# Shaping a minibinder for an alpha/beta fold hydrolase

Our target was an alpha/beta fold hydrolase from Actinomycetes, possibly just one domain of it.

Target sequence: MRQRLGRVVSADGTVLAYASAGTGRPLVYVMGWLTHLELGWELPAERALYEALAQGCRLVRYDRAGCGLSPAVDRPASLAFELEQLAAVTASLDEPFDLMGTSMGAPVAAAWAAAHPDTVRRLVLYGGWVRGAELSPPRRP

We began with this 67-residue minibinder: QSQVLKVPGAEVIIVKTPNPFRDMIRAVADFLRSEDVDPKPKIIFFKDEDDDDDDEYLFVILFNLSR

This is the structural model for those sequences.
Amino acid sequence: MRQRLGRVVSADGTVLAYASAGTGRPLVYVMGWLTHLELGWELPAERALYEALAQGCRLVRYDRAGCGLSPAVDRPASLAFELEQLAAVTASLDEPFDLMGTSMGAPVAAAWAAAHPDTVRRLVLYGGWVRGAELSPPRRP
Amino acid sequence: QSQVLKVPGAEVIIVKTPNPFRDMIRAVADFLRSEDVDPKPKIIFFKDEDDDDDDEYLFVILFNLSR
Repeated sequence: MRQRLGRVVSADGTVLAYASAGTGRPLVYVMGWLTHLELGWELPAERALYEALAQGCRLVRYDRAGCGLSPAVDRPASLAFELEQLAAVTASLDEPFDLMGTSMGAPVAAAWAAAHPDTVRRLVLYGGWVRGAELSPPRRP
Repeated sequence: QSQVLKVPGAEVIIVKTPNPFRDMIRAVADFLRSEDVDPKPKIIFFKDEDDDDDDEYLFVILFNLSR
């Protein structure tokens, strides 16, 4: 399976890189901080996750402003800014979509679903970690 | 060090498995593909059956918000 890269521009001019894989109903995945769409696709465990999710849907991931393929901006981190970025990524979606969040992305996904319940069909929040050779999910403080 | 996750009205499921990450992926994919989804939230904990450390787990929280 191959991912397709793209870009969107938010209302304040922030440029965001996104990646799409699979077809069908959109699943928007709000990842943790320190992502890179291309490097993440090269990691076997992450790719296994993305390919499994994309088997029945169109998986959409994005690098938040200042991460990976998304240019840095002179704007402080905040939940409001995170929600503006998610708004830009989802602006072209004209039906309810599925939404998933992990680590620092989980509060963003939850806040979006609370503020825009008519846009979200199903919400998935995930966390914890696995020891050994598996991927380590983000820790909870 | 353990955290207690509380979601009102949620069904709680605990799964012991040799591969918590793969089973978590499968559960999410099945949830998103399913046509007949219970409106109650679900919390699923995945624990490695081969690990002696009882503080390590994966979890998902699944919400059906449609309609």

The site combined a strand edge, running from about target R122 to W129, with a neighbouring hydrophobic surface that included target L27, L49 and L53. The binder's third strand paired with that edge through backbone hydrogen bonds, while its first helix covered the adjoining surface.

All structures and binding effects here came from computational prediction, and none from a laboratory experiment. A script chose the mutations, applying each set to the best binder so far, which we'll call the working design.

## 1. E56→D and F63→W

Both mutations fell in the binder's third strand, where E56 rested on target W129 and F63 on target L123 and L125.

The variant ranked about the same and was set aside. D56 only grazed target W129, and W63 kept its backbone bond but lost its packing. New hydrogen bonds to target R122 elsewhere may have offset those losses.

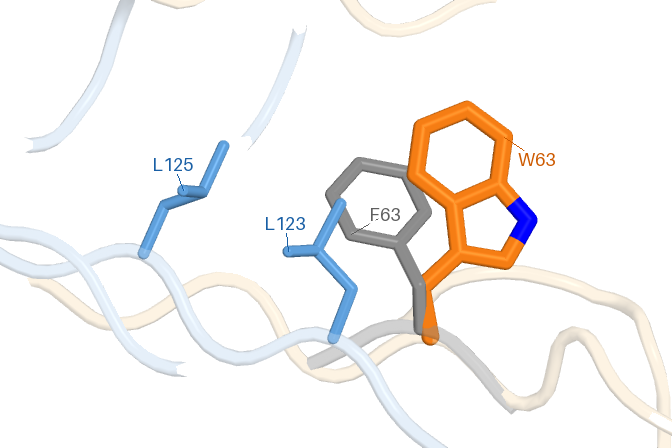
F63→W is shown beside target L123 and L125, with the old side chain gray, the new one orange and target residues blue. These views use one predicted model apiece and draw its polar contacts as dashes; the text follows the consensus of the predictions, so the two can differ.

## 2. A29→Y and E56→M

In the binder's helix, A29 just reached target A52, while E56 lay against target W129.

Predicted binding hardly moved, so the starting design stayed. Y29 met target Q55, and M56 stretched across target W129, V130 and R131. However, binder V28 left target L53 and the strand's backbone bonds shifted, suggesting an even trade.

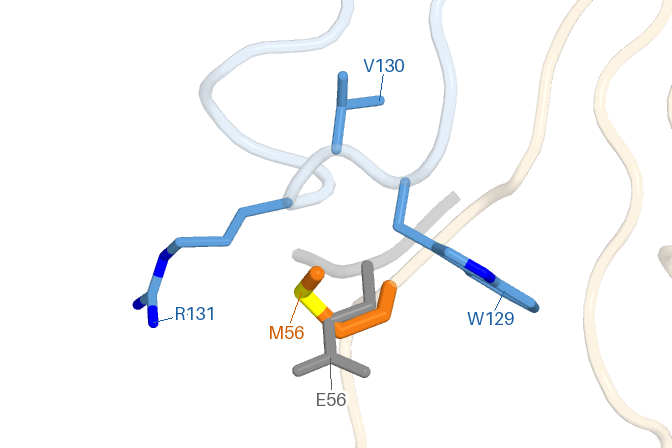
E56→M is shown with target W129, V130 and R131.

## 3. I61→M and L65→F

Binder I61 paired through its backbone with target L125. Just past the strand, L65 touched target V120 and L123.

This pair performed much like the working design in silico and was dropped. M61 added packing against target L125, and the larger F65 ring also reached target A113 and P117. Extra hydrophobic contact was apparently not enough.

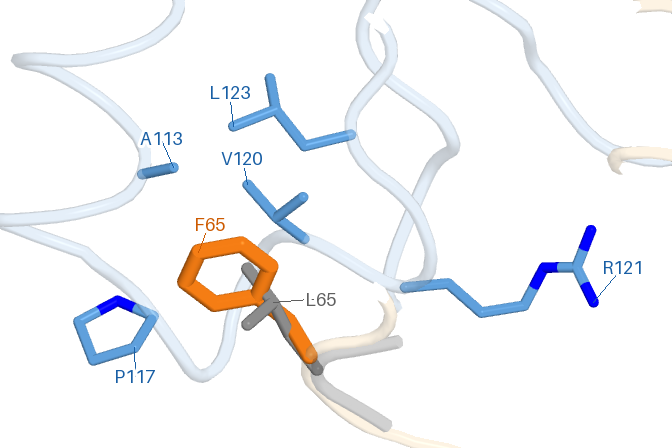
L65→F appears among target A113, P117, V120, R121 and L123.

## 4. E56→L and F63→Y

Here leucine replaced the glutamate lying on target W129, and tyrosine added a hydroxyl to the ring covering target L123 and L125.

The ranking was essentially unchanged, and neither mutation was kept. L56 settled against target R131, while Y63 held target L123 but lost L125. As with tryptophan there, new hydrogen bonds to target R122 may have compensated.

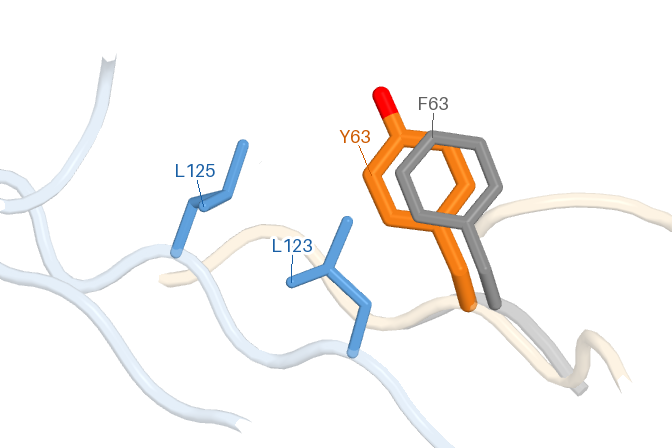
F63→Y is shown beside target L123 and L125.

## 5. F45→L and F59→Q

F45, in the binder's second strand, had no consistent target contact. In the third, F59 lay over target Y126, G127 and G128, with a backbone bond to G127.

This variant was predicted to bind better and became the working design. Q59 made backbone bonds to both target G127 and G128 and touched V130, while L45 brushed target V130 and L135. Removing bulky rings may have helped the strands settle together, though neither mutation was tested alone.

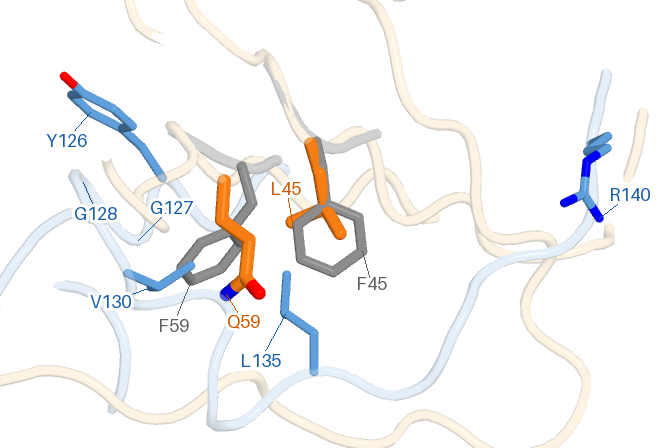
F59→Q and F45→L appear with target Y126, G127, G128, V130 and L135.

## 6. R33→Q and E35→D

At the end of the binder's helix, R33 now only skimmed target A52 and Q55. In the following loop, E35 grazed target R122.

The result was a near tie, leaving the working design in place. Q33 leaned on target G56, and D35 remained at the fringe of target R122. Both side chains were probably too peripheral to matter much.

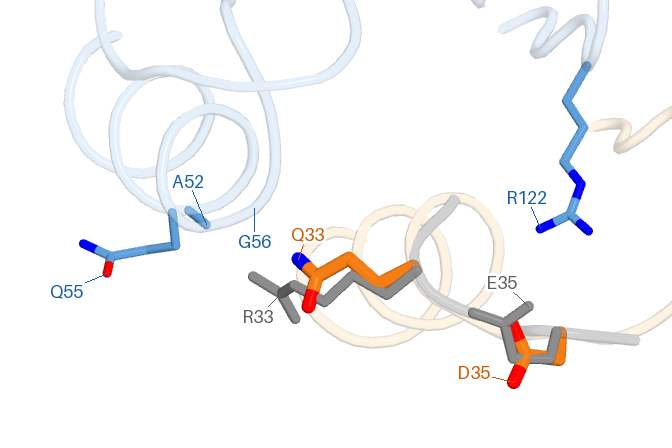
R33→Q and E35→D appear with target A52, Q55, G56 and R122.

## 7. V15→P, S34→A, E56→L and N64→D

In the binder's loops, V15 had no regular partner and S34 bonded through its backbone to target R122. On the strand, E56 now formed a salt bridge with target R131, and N64 lightly touched target R121 and R122.

The variant outperformed the working design in silico, and all four mutations were carried forward. D64 formed a salt bridge with target R122, and L56 packed against target W129 and R131. A34 kept its bond, P15 stayed out of contact, and binder V4 gained a backbone bond to target R131. The new charge pair is a plausible contributor, since L56 had brought no gain in variant 4, but the credit belongs to the set.

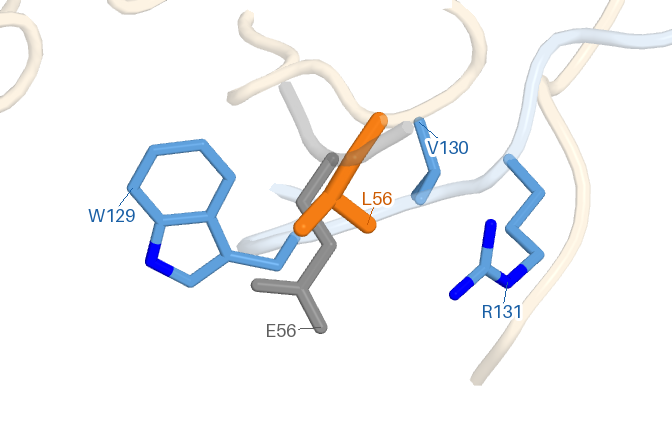
E56→L is shown with target W129, V130 and R131.

## 8. K6→R and L65→Y

Binder K6, in an early loop, made a salt bridge with target E134, and L65 still touched target V120 and L123.

With no real change in predicted binding, the variant was passed over. R6 exchanged the salt bridge for a hydrogen bond to the backbone of target E134. Y65 reached target A113 and P117, as phenylalanine had, again suggesting that a ring there offered little advantage.

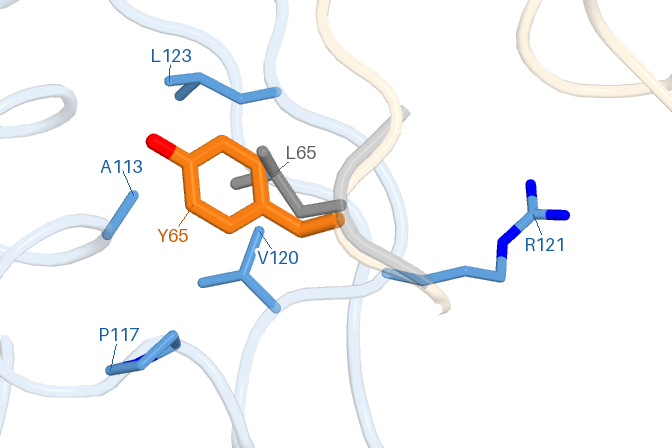
L65→Y appears among target A113, P117, V120, R121 and L123.

## 9. L32→K and I61→A

From the binder's helix, L32 pressed against target L27 and D98. I61 sat midway along the paired strand, opposite target L125.

This variant ranked far worse and was rejected. It could not be placed reliably on the target, so its contacts are unknown. Burying a lysine beside target L27 could be costly even with target D98 nearby, and alanine favors strands less than isoleucine does. Either could have contributed.

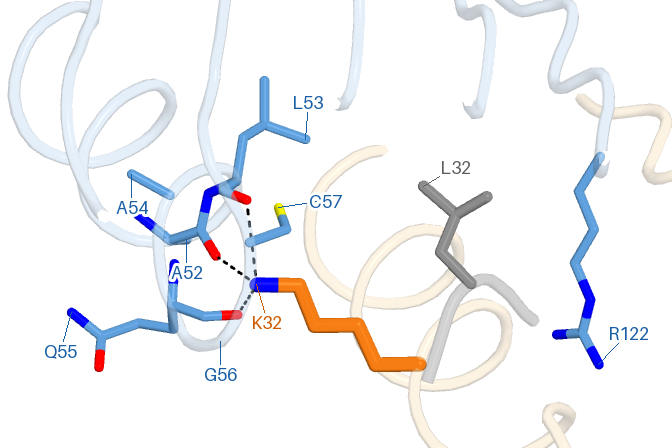
L32→K is shown with target A52, L53, Q55, G56 and R122.

## 10. L32→K, A34→M, Y57→F and D64→N

Binder L32 touched target L27 and D98, while A34 and D64 engaged target R122. Y57 paired with the backbone of target V130 and lay on target G132.

Predicted binding was much worse, and the working design stood. Again, no dependable arrangement emerged. The shared lysine made position 32 a suspect, although it was never isolated, and this variant also removed the charge facing target R122.

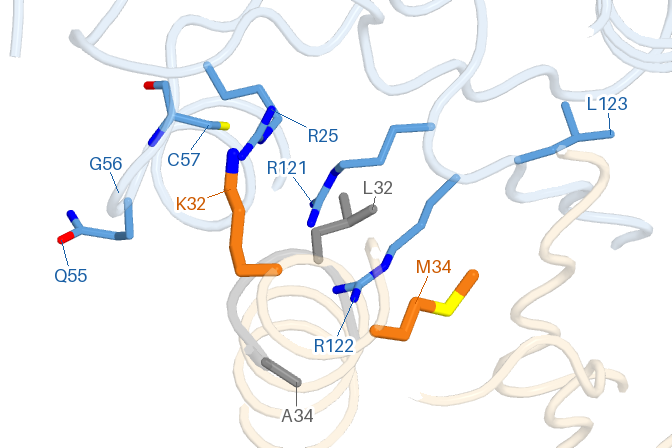
L32→K and A34→M are overlaid on the earlier design's pose, near target R25, Q55, R121 and R122.

## 11. F31→H and F46→L

The helix's F31 covered target R122 and V124, while F46, in the binder's second strand, just brushed target W129.

The pair underperformed heavily in silico and was discarded. H31 retained target R122 but lost V124, and L46 had no stable contact. Binder S2 and V4 also lost their backbone bonds to target R131. A smaller, more polar ring probably suited the valine poorly, though losing F46 may also have disturbed the binder's fold.

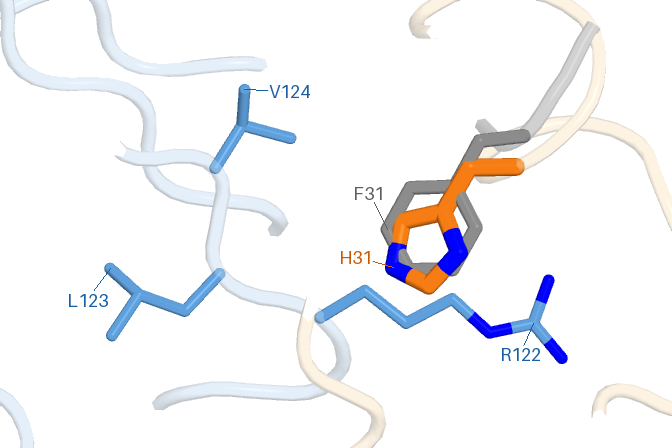
F31→H is shown beside target R122, L123 and V124.

## 12. F31→D and Y57→M

These mutations replaced two binder rings: F31, over target R122 and V124, and Y57, against target G132.

The variant ranked well below the working design, a large drop, and was not kept. Its placement was too uncertain to read contacts. Together with the histidine result, this suggested that position 31 needed a hydrophobic side chain, although methionine at 57 may have shared the blame.

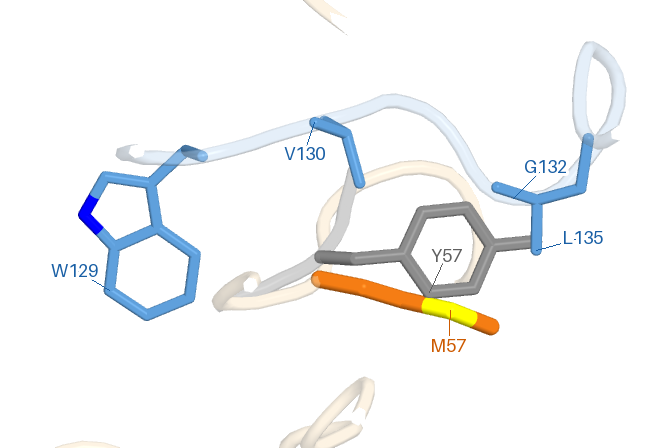
Y57→M appears with target W129, V130, G132 and L135.

## 13. A34→S and V37→I

In the loop after the binder's helix, A34 bonded through its backbone to target R122, and V37 rested against the same arginine.

Performance in silico stayed about level, so nothing was carried forward. S34 preserved the bond, as one might expect of a backbone interaction, while I37 made only glancing contact. Binder D36 replaced E35 as a partner for target R122, suggesting an adaptable loop.

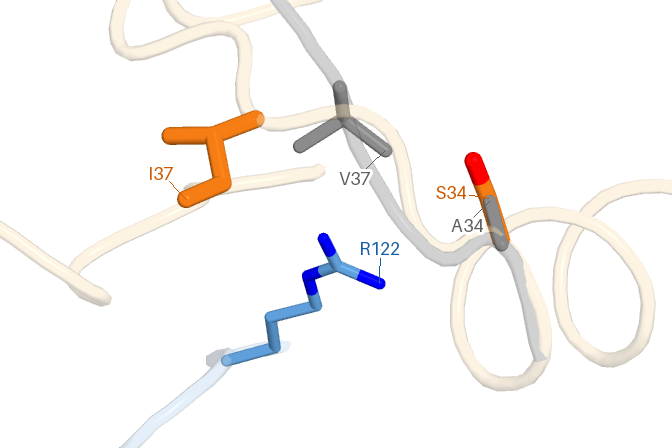
A34→S and V37→I are shown with target R122.

## 14. D55→Q and Q59→L

Just before the binder's third strand, D55 hydrogen-bonded to the backbone of target G132 and A133. Q59 paired with target G127 and G128 and touched V130.

The variant was predicted to bind about equally well, and the working design remained. Q55 kept only the backbone pairing with target G132. L59 preserved both strand bonds, so glutamine's amide seemed dispensable. Binder S2 and V4 lost their bonds to target R131 with no evident net cost.

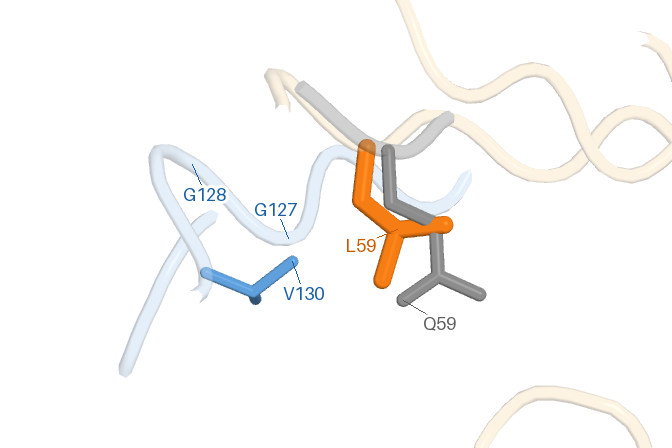
Q59→L is shown beside target G127, G128 and V130.

## 15. Q1→S, D55→L, L58→N and D64→E

Binder Q1 had no lasting contact, and D55 bonded to target G132 and A133. L58 nestled among target Y126, G128 and W129, while D64 paired with target R122.

This combination ranked far worse and was left behind. S1 remained free and E64 kept the salt bridge, but L55 retained only its backbone bond, and N58 touched only target Y126. Because similar losses at binder positions 55, 2 and 4 were tolerated in variant 14, polar asparagine in the hydrophobic seat at 58 seemed the likeliest cause.

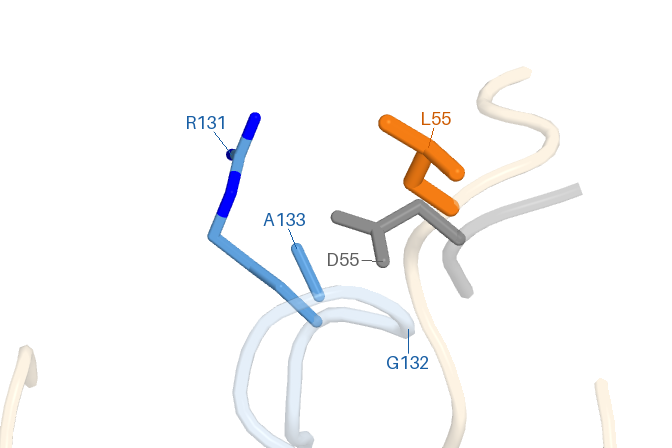
D55→L appears with target R131, G132 and A133.

## 16. I14→F and D64→L

I14, in a binder loop, made faint contact with target L135, and D64 held its salt bridge to target R122.

Predicted binding fell sharply, and neither mutation survived. No trustworthy complex was available to explain why. Leucine cannot pair with arginine's charge, but earlier designs had managed with neutral asparagine, so lost polarity at 64 or added bulk at 14 may also have mattered.

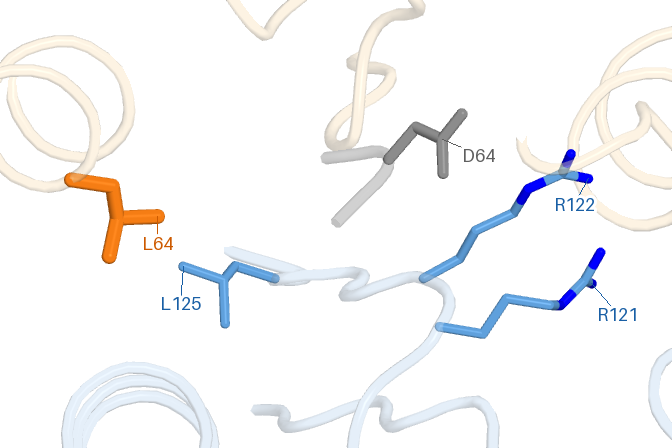
D64→L is overlaid on the earlier design's pose, beside target R121, R122 and L125.

## 17. V28→Q, R33→M, D55→Y and L56→R

In the binder's helix, V28 touched target V124 and R33 bonded to target Q55. Farther along, D55 engaged target G132 and A133, and L56 lay on target W129 and R131.

The variant underperformed by a wide margin in silico and was rejected. Q28 kept target V124 and hydrogen-bonded to Y126, M33 moved to target G56, and Y55 retained only its backbone bond. R56 lost target R131, as did binder S2 and V4, although binder D54 gained a salt bridge to it. Repulsion between the arginines, or a polar group buried at 28, could explain the drop.

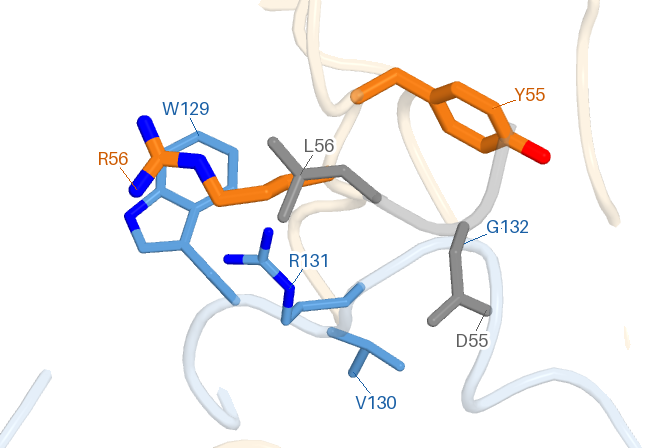
D55→Y and L56→R appear with target W129, V130, R131 and G132, with the old binder overlaid on the new pose.

## The resulting design and its lessons

The best design was variant 7, carrying V15→P, S34→A, F45→L, E56→L, F59→Q and N64→D. It ranked far better than the start, and its interface was predicted with confidence.

Final sequence: QSQVLKVPGAEVIIPKTPNPFRDMIRAVADFLRAEDVDPKPKIILFKDEDDDDDDLYLQVILFDLSR

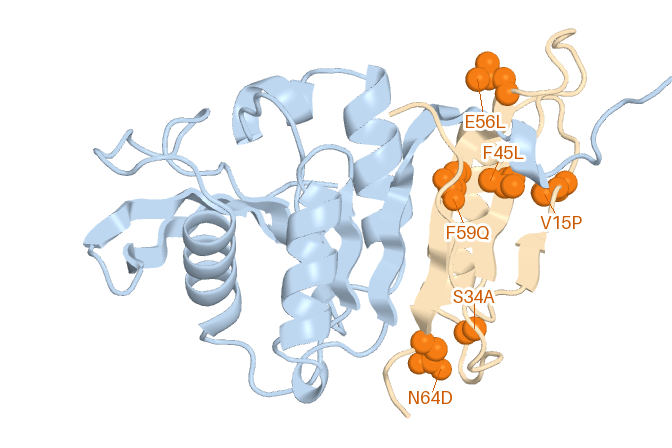
The whole final complex is shown with the target pale blue, the binder pale orange and side chains that differ from the start as orange spheres.

The predictions favored a binder whose residues 55 to 66 paired backbone to backbone along target R121 to G132. On that framework, they favored leucine at binder 58 against target Y126 and W129, and an acidic residue at 64 facing target R122. Leucine suited position 56, and either glutamine or leucine fitted 59. On the binder's helix, they favored hydrophobic V28, F31 and L32 over the patch formed by target V124 and L27.

Larger rings at binder 63 and 65 brought no predicted benefit, and the loop after the helix tolerated conservative changes. Since mutations always came in groups, each warning remains an inference, but the predictions argued against polar or charged side chains at binder 28, 31, 32 and 58, arginine at 56, alanine at 61 and leucine at 64.